The target is the ribonuclease VapC from an Actinomycetes bacterium, or possibly one domain of it.

Target sequence: MLVLDTSVLVYASGADHPLREPAVRLLHDVVAARISATTTPEVLQEYAHVRARRRDRAGAFAQAERFAELLGPLTIVNTRDVLEGLRIWSQTSSLGAFDSVVAAVAISHGWEAVSSDRGFGSVAGLKWIDLAGY

Its site is largely helical. Val24, Leu27, Val31, Phe67 and Leu70 offer a hydrophobic surface, bordered by His28, Arg34, Arg66 and Glu69. A 63-residue minibinder meets it with its first and third helices.

Starting binder: MSPEERAEGRRRRFKPVFKRVFKHSKSARNRRAGREGLIALAAGDLDGIAKNFLFLLFNAADS

Modelled complex:
Amino acid sequence: MLVLDTSVLVYASGADHPLREPAVRLLHDVVAARISATTTPEVLQEYAHVRARRRDRAGAFAQAERFAELLGPLTIVNTRDVLEGLRIWSQTSSLGAFDSVVAAVAISHGWEAVSSDRGFGSVAGLKWIDLAGY
Amino acid sequence: MSPEERAEGRRRRFKPVFKRVFKHSKSARNRRAGREGLIALAAGDLDGIAKNFLFLLFNAADS
């Protein structure tokens, strides 16, 4: 099982960028059932926020809804996941608090995290897939 | 999971999206992707399902 961070969704649906092709290929494999992937409700919330700055809110919602349909059921983030993520964040300078919670979710389930953010590579116990290498 | 269970899971996940867009979208391109998605789904054409679903995902703001 893969847990996708916000960068995967943003690059797949964004303007021309070298990371768009691997992001689209990954989503194609998810739809085709070659791989299993999920995300968290909070990643969708962040995605919608990012898209609204580049589009309108109605469009951002429409795209977030499609990602929810593709990546559902989403992985629920509980208090333990948040606190473990904040613990990871407190012990590293290369990953933000939000992404550290995504890392904690992946670790707790034994899943791999997919991201373009190299900071995921510094998290002990995390199986990280660099989006660039997909 | 059996092939039949996987096929039912795909229908449950994707058919409502394709059907809604085919029936109700104001965009001719989106309606076509909905129709082609339903055809691909009925045929078990995984790449056709993916192509049409991702087209709808990337053009969701145009509905």

All structures here are modeled, and every statement about binding is a prediction drawn from the modeled interface, not a measurement. Each mutant carries substitutions in the binder and is compared with the parent sequence, the best design so far.

The first mutant, Arg13Lys/Leu57Trp, is expected to be a weaker binder. Arg13 hydrogen-bonds to the backbone of the target's Leu70 and Gly72, whereas lysine finds no steady partner. Trp57 keeps leucine's packing against the target's Arg66 and Phe67 and reaches Leu70, but the binder's Phe14 loses that same residue. Either the lost hydrogen bonds or crowding by the large ring could be responsible.

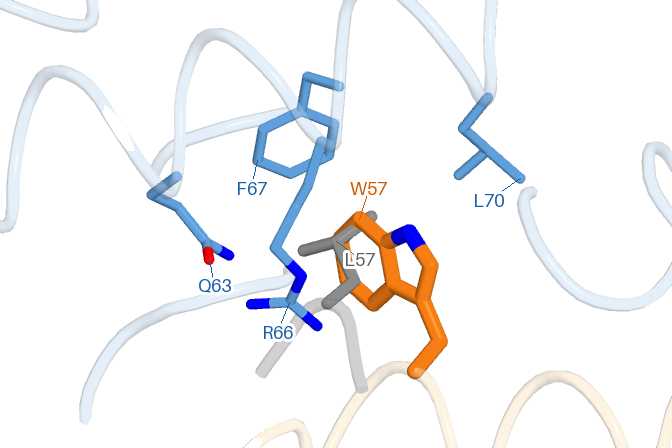
Leu57Trp beside the target's Arg66, Phe67 and Leu70, with the old side chain gray, the new one orange and target residues blue. The close-ups each come from a single predicted structure, whose polar contacts are dashed; only those that persist from model to model count as bonds in the text.

Phe22Leu is expected to be a stronger binder. Neither side chain at this first-helix position makes steady contact with the target, so the contacts do not explain the gain. The mutant becomes the parent sequence.

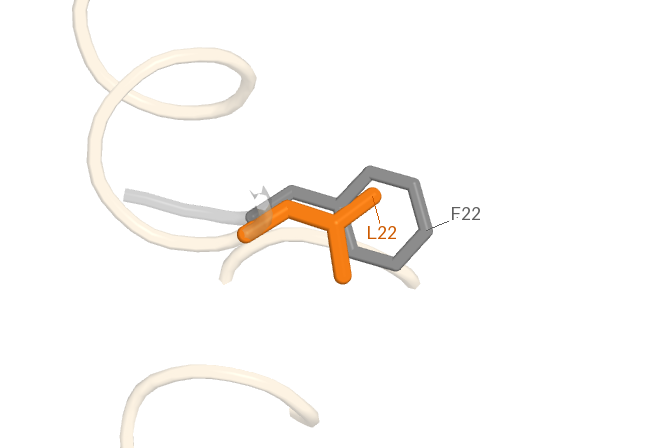
Phe22Leu, with no target residue near enough to draw.

With Pro3Ile/Phe55Val, the design is again expected to be a stronger binder, and both substitutions are kept. Neither position holds the target steadily, before or after. However, the binder's Arg6 now rests on the target's Ala33, and its Arg10 hydrogen-bonds to the backbone of the target's Val30 and Val31. Replacing proline may reposition the start of the first helix, though the valine could also contribute.

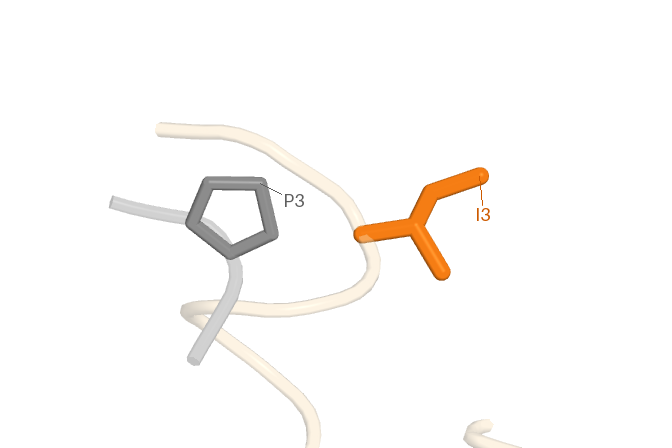
Pro3Ile, with the old binder overlaid on the new pose and no target residue in range.

Val17Asn is expected to be a weaker binder. Valine, in the first helix, only grazes the target's Arg66 and Glu69, while asparagine hydrogen-bonds to both. New hydrogen bonds need not pay: these charged partners may be just as well served by water, and asparagine is poorly suited to helices.

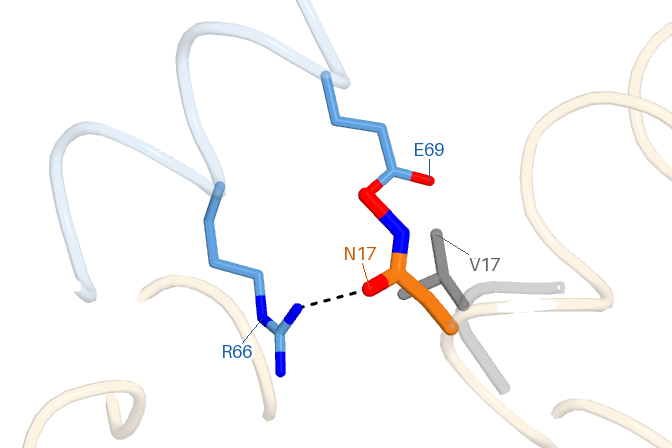
Val17Asn next to the target's Arg66 and Glu69.

A weaker binder is also expected from Arg6Lys/Phe14Leu. Lys6 gives up arginine's contact with the target's Ala33, and Leu14 merely brushes the target's Val31, where the aromatic ring sat firmly. The binder's Arg10 and Arg13 lose hydrogen bonds to the target backbone too. These conservative changes seem, together, to loosen the first helix.

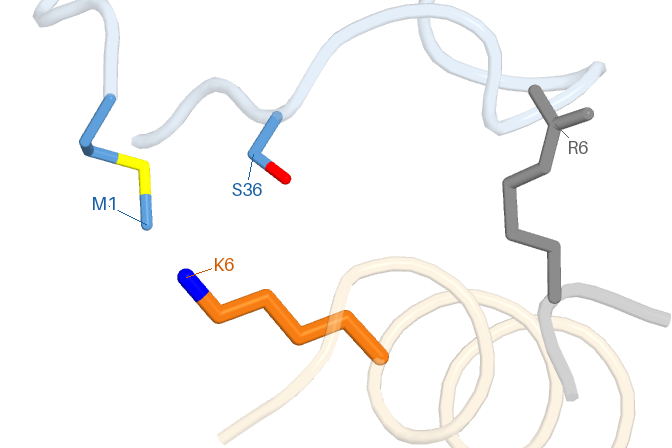
Arg6Lys near the target's Met1 and Ser36, with the old binder overlaid on the new pose.

Asp47Thr/Ala50Gln, in the third helix, is expected to be a much weaker binder. Asp47 forms a salt bridge with the target's Arg34 and a hydrogen bond with its His28, and neutral threonine keeps neither. Ala50 lies against the target's His28 and Val31. The longer glutamine hydrogen-bonds to the Val31 backbone but leaves His28, and the binder shifts on the target. Lost charge and added bulk are both plausible causes.

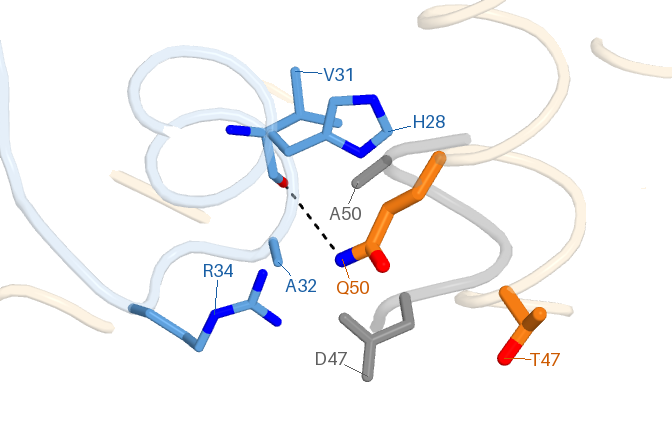
Asp47Thr/Ala50Gln with the target's His28, Val31, Ala32 and Arg34.

Ala50Leu alone is expected to be a much weaker binder. Leucine touches the target's Val31 but not its His28. The pose moves again, costing the binder's Arg6, Arg10 and Arg13 some of their contacts. The helices probably approach so closely here that there is room for little more than a methyl group.

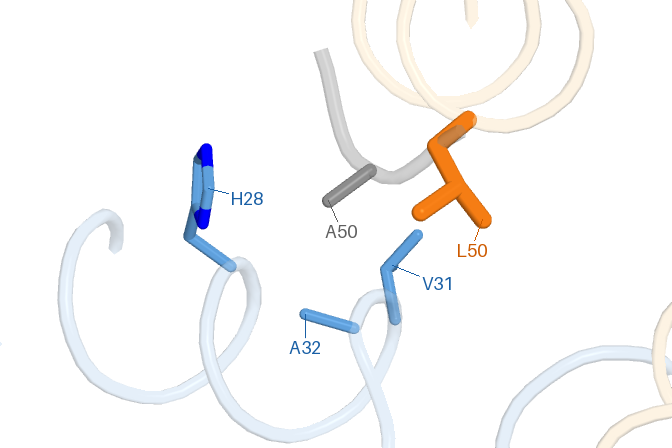
Ala50Leu facing the target's His28, Val31 and Ala32.

For Asp47Ser/Ala60Ser, the expectation is a much weaker binder. Ser47 has no charge to offer the target's Arg34 and hardly reaches its His28. At the far end of the helix, Ser60 abandons alanine's packing on the target's Ala62 and Gln63. Both ends lose their hold, so the penalty cannot be assigned to one.

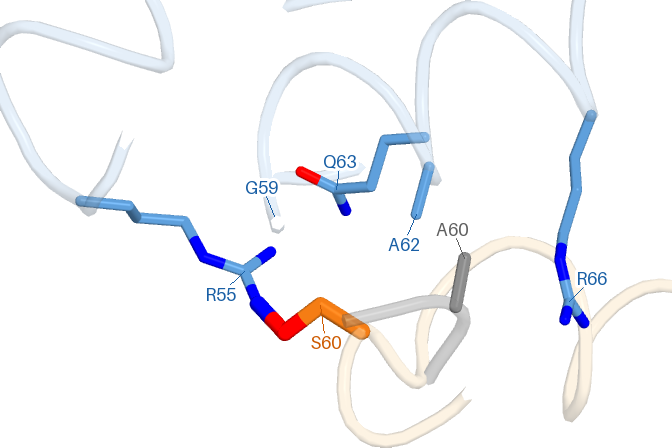
Ala60Ser among the target's Arg55, Gly59, Ala62 and Gln63.

Arg10Ala/Phe58Thr is expected to be a weaker binder. Alanine cannot reproduce arginine's hydrogen bonds to the backbone of the target's Val30 and Val31. Phe58 covers the target's Ala12, Ser13 and Val24, a patch that the small threonine only skims. Both substitutions appear to remove useful reach.

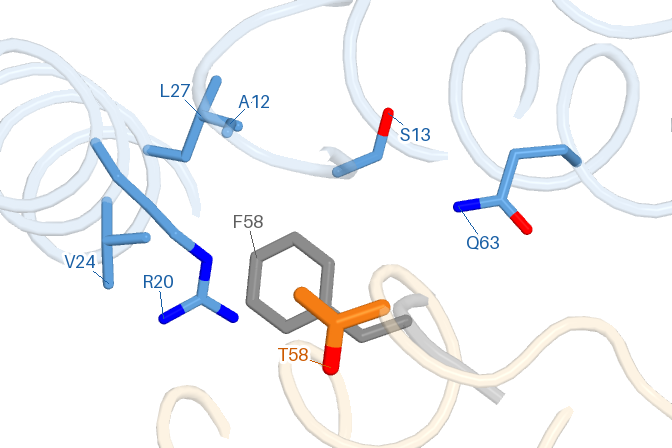
Phe58Thr near the target's Ala12, Ser13, Arg20 and Val24.

Leu46Asn/Ile49Leu is expected to be a stronger binder. In the third helix, Asn46 lies against the target's Ala32 as leucine did, while Leu49 packs on the target's Val31, which isoleucine scarcely met. The binder's Met1 also settles on the target's Pro73, and its Ile3 on the target's Ala33 and Arg34, although the first-helix arginines give up some earlier contacts. Better hydrophobic packing may account for the gain. The pair enters the parent sequence.

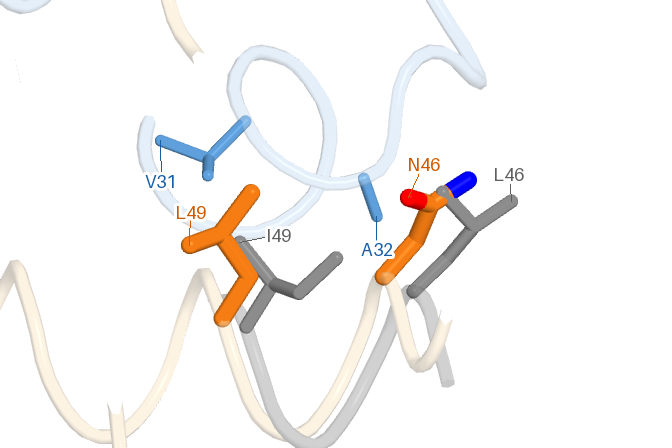
Leu46Asn/Ile49Leu beside the target's Val31 and Ala32.

Ser63Thr is expected to be about as strong a binder as the parent sequence, and is not kept. This last residue of the chain has no steady target contact in either form, so an extra methyl group probably matters little.

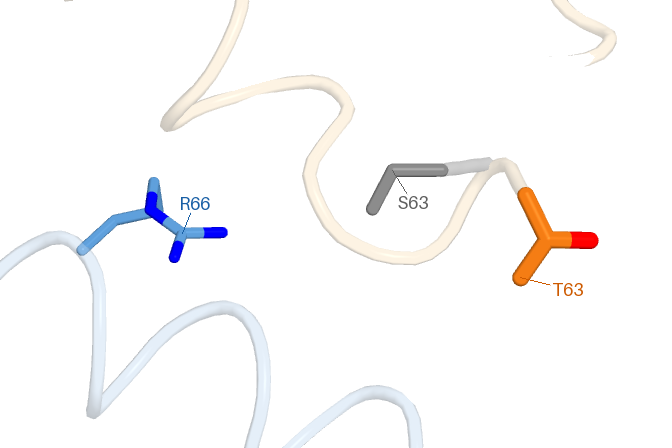
Ser63Thr with the target's Arg66.

Combining Arg13Lys/Ala60Ser gives what is expected to be a much weaker binder. Lys13 still hydrogen-bonds to the target backbone, at Leu70 and Gly72 instead of Glu69 and Gly72, and this time Ser60 stays on the target's Ala62 and Gln63. These local changes hardly explain the size of the drop. A likelier clue is that the binder's Met1 and Ile3 lose their packing.

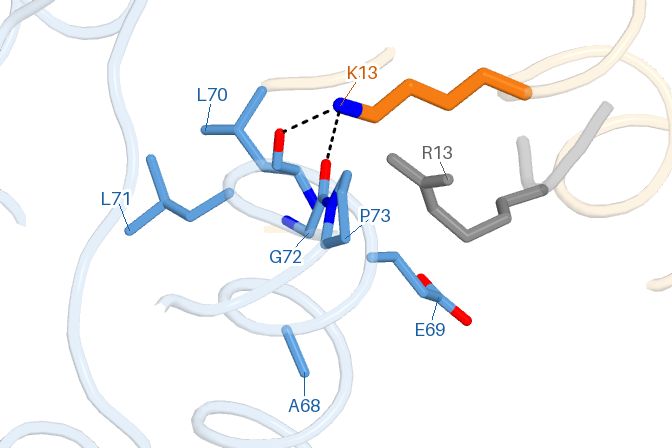
Arg13Lys along the target's Glu69, Leu70, Gly72 and Pro73.

Ile3Asp/Leu49Ile is expected to be a much weaker binder. Aspartate trades isoleucine's packing on the target's Ala33, Arg34 and Ile35 for contact with its Ser36, including a hydrogen bond. The binder's Arg6 loses its bonds to the backbone of the target's Ala37, Leu71 and Gly72, and Ile49 again falls almost out of reach of the target's Val31. The new polar contact seems poor compensation.

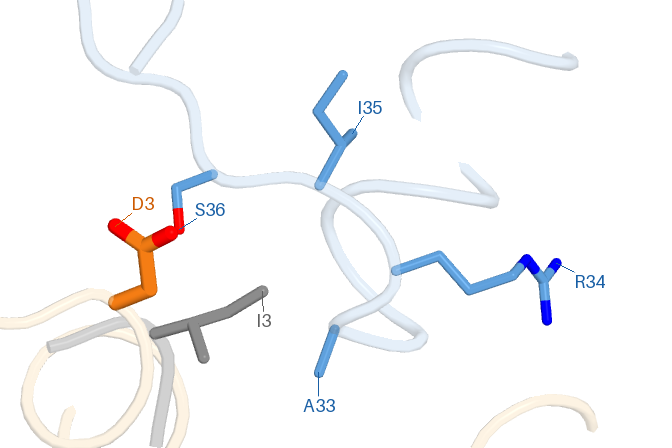
Ile3Asp by the target's Ala33, Arg34, Ile35 and Ser36.

From Asn46Ser, a much weaker binder is expected. The shorter serine still touches the target's Ala32, yet the binder's Met1 and Ile3 lose their packing on the target's Pro73, Ala33 and Arg34. Position 46 may influence how the first helix is seated.

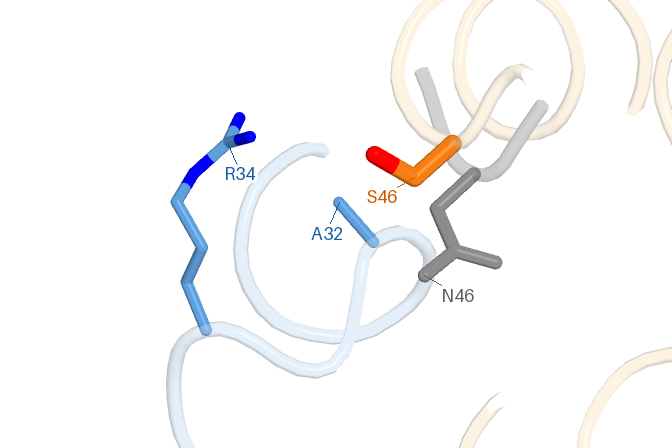
Asn46Ser near the target's Ala32 and Arg34.

Asn46His is likewise expected to be a much weaker binder. Histidine keeps the contact with the target's Ala32, and the binder's Arg20 gains a salt bridge to the target's Glu69, but Met1 and Ile3 of the binder slip as before. Since a smaller and a larger polar residue both lose out, the preference for asparagine looks specific, though the local contact does not show why.

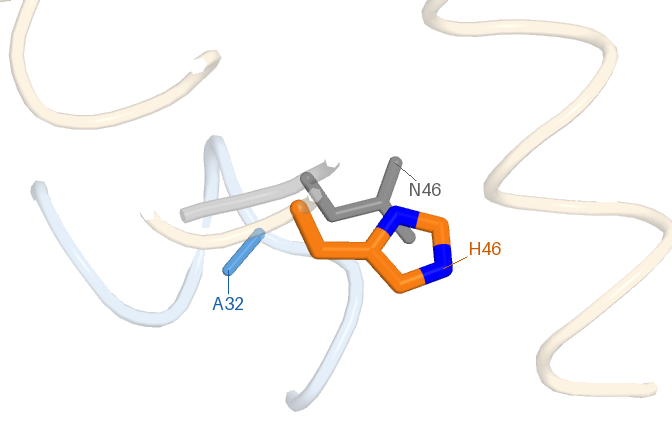
Asn46His against the target's Ala32.

Phe58Tyr/Ser63Ile is expected to be neither a stronger nor a weaker binder, and the parent sequence stays. Tyrosine remains on the target's Ser13, exchanging Ala12 and Val24 for Arg20 and a hydrogen bond to the Gly14 backbone. Ile63, like serine, has no steady contact. The polar gain may simply balance the lost hydrophobic packing.

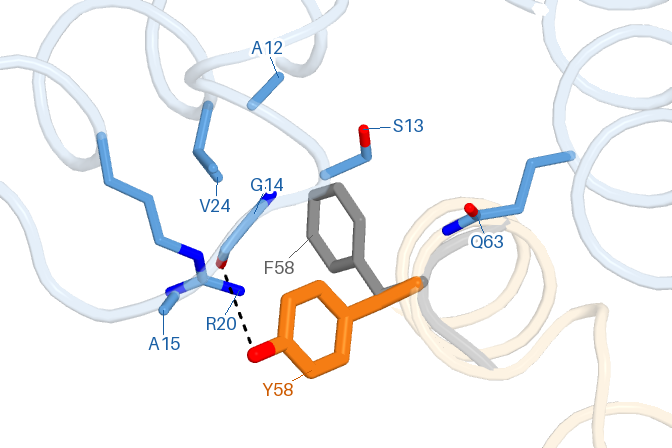
Phe58Tyr with the target's Ala12, Ser13, Gly14, Arg20 and Val24.

The best design overall carries Pro3Ile/Phe22Leu/Leu46Asn/Ile49Leu/Phe55Val. It is expected to be a much stronger binder than the starting design, and its interface is predicted with confidence.

Final binder: MSIEERAEGRRRRFKPVFKRVLKHSKSARNRRAGREGLIALAAGDNDGLAKNFLVLLFNAADS

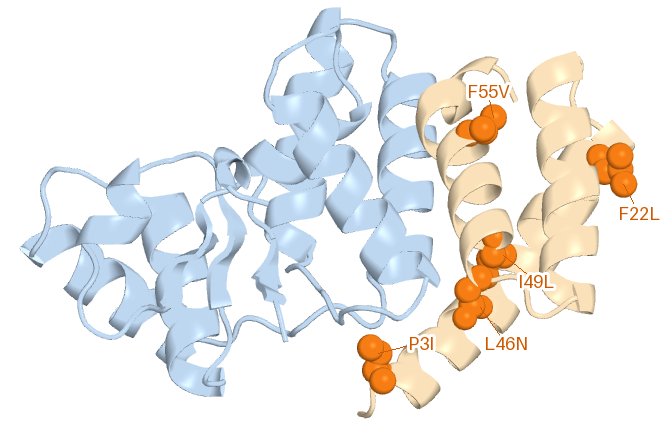
The final complex, with the target pale blue, the binder pale orange and the substituted side chains as orange spheres.

Against this target, the predictions favor a third helix that lies close to the hydrophobic surface. That means a small Ala50 against the target's His28 and Val31, Leu49 on its Val31, and an aromatic residue at binder position 58 near its Ser13. The binder's Phe53, Leu54 and Leu57 complete this face. At the edge, the predictions prefer Asn46 to serine or histidine, and an acidic Asp47 facing the target's His28 and Arg34.

In the first helix, they favor hydrophobic Ile3 and Phe14, with arginines at 6, 10 and 13 reaching the target's backbone. Support for these residues, and for Asp47, Leu49 and Ala60, comes from paired substitutions and is therefore less certain. The clearest things to avoid are bulk at binder position 50, asparagine at 17, and changes that gain a polar contact while unseating the start of the first helix.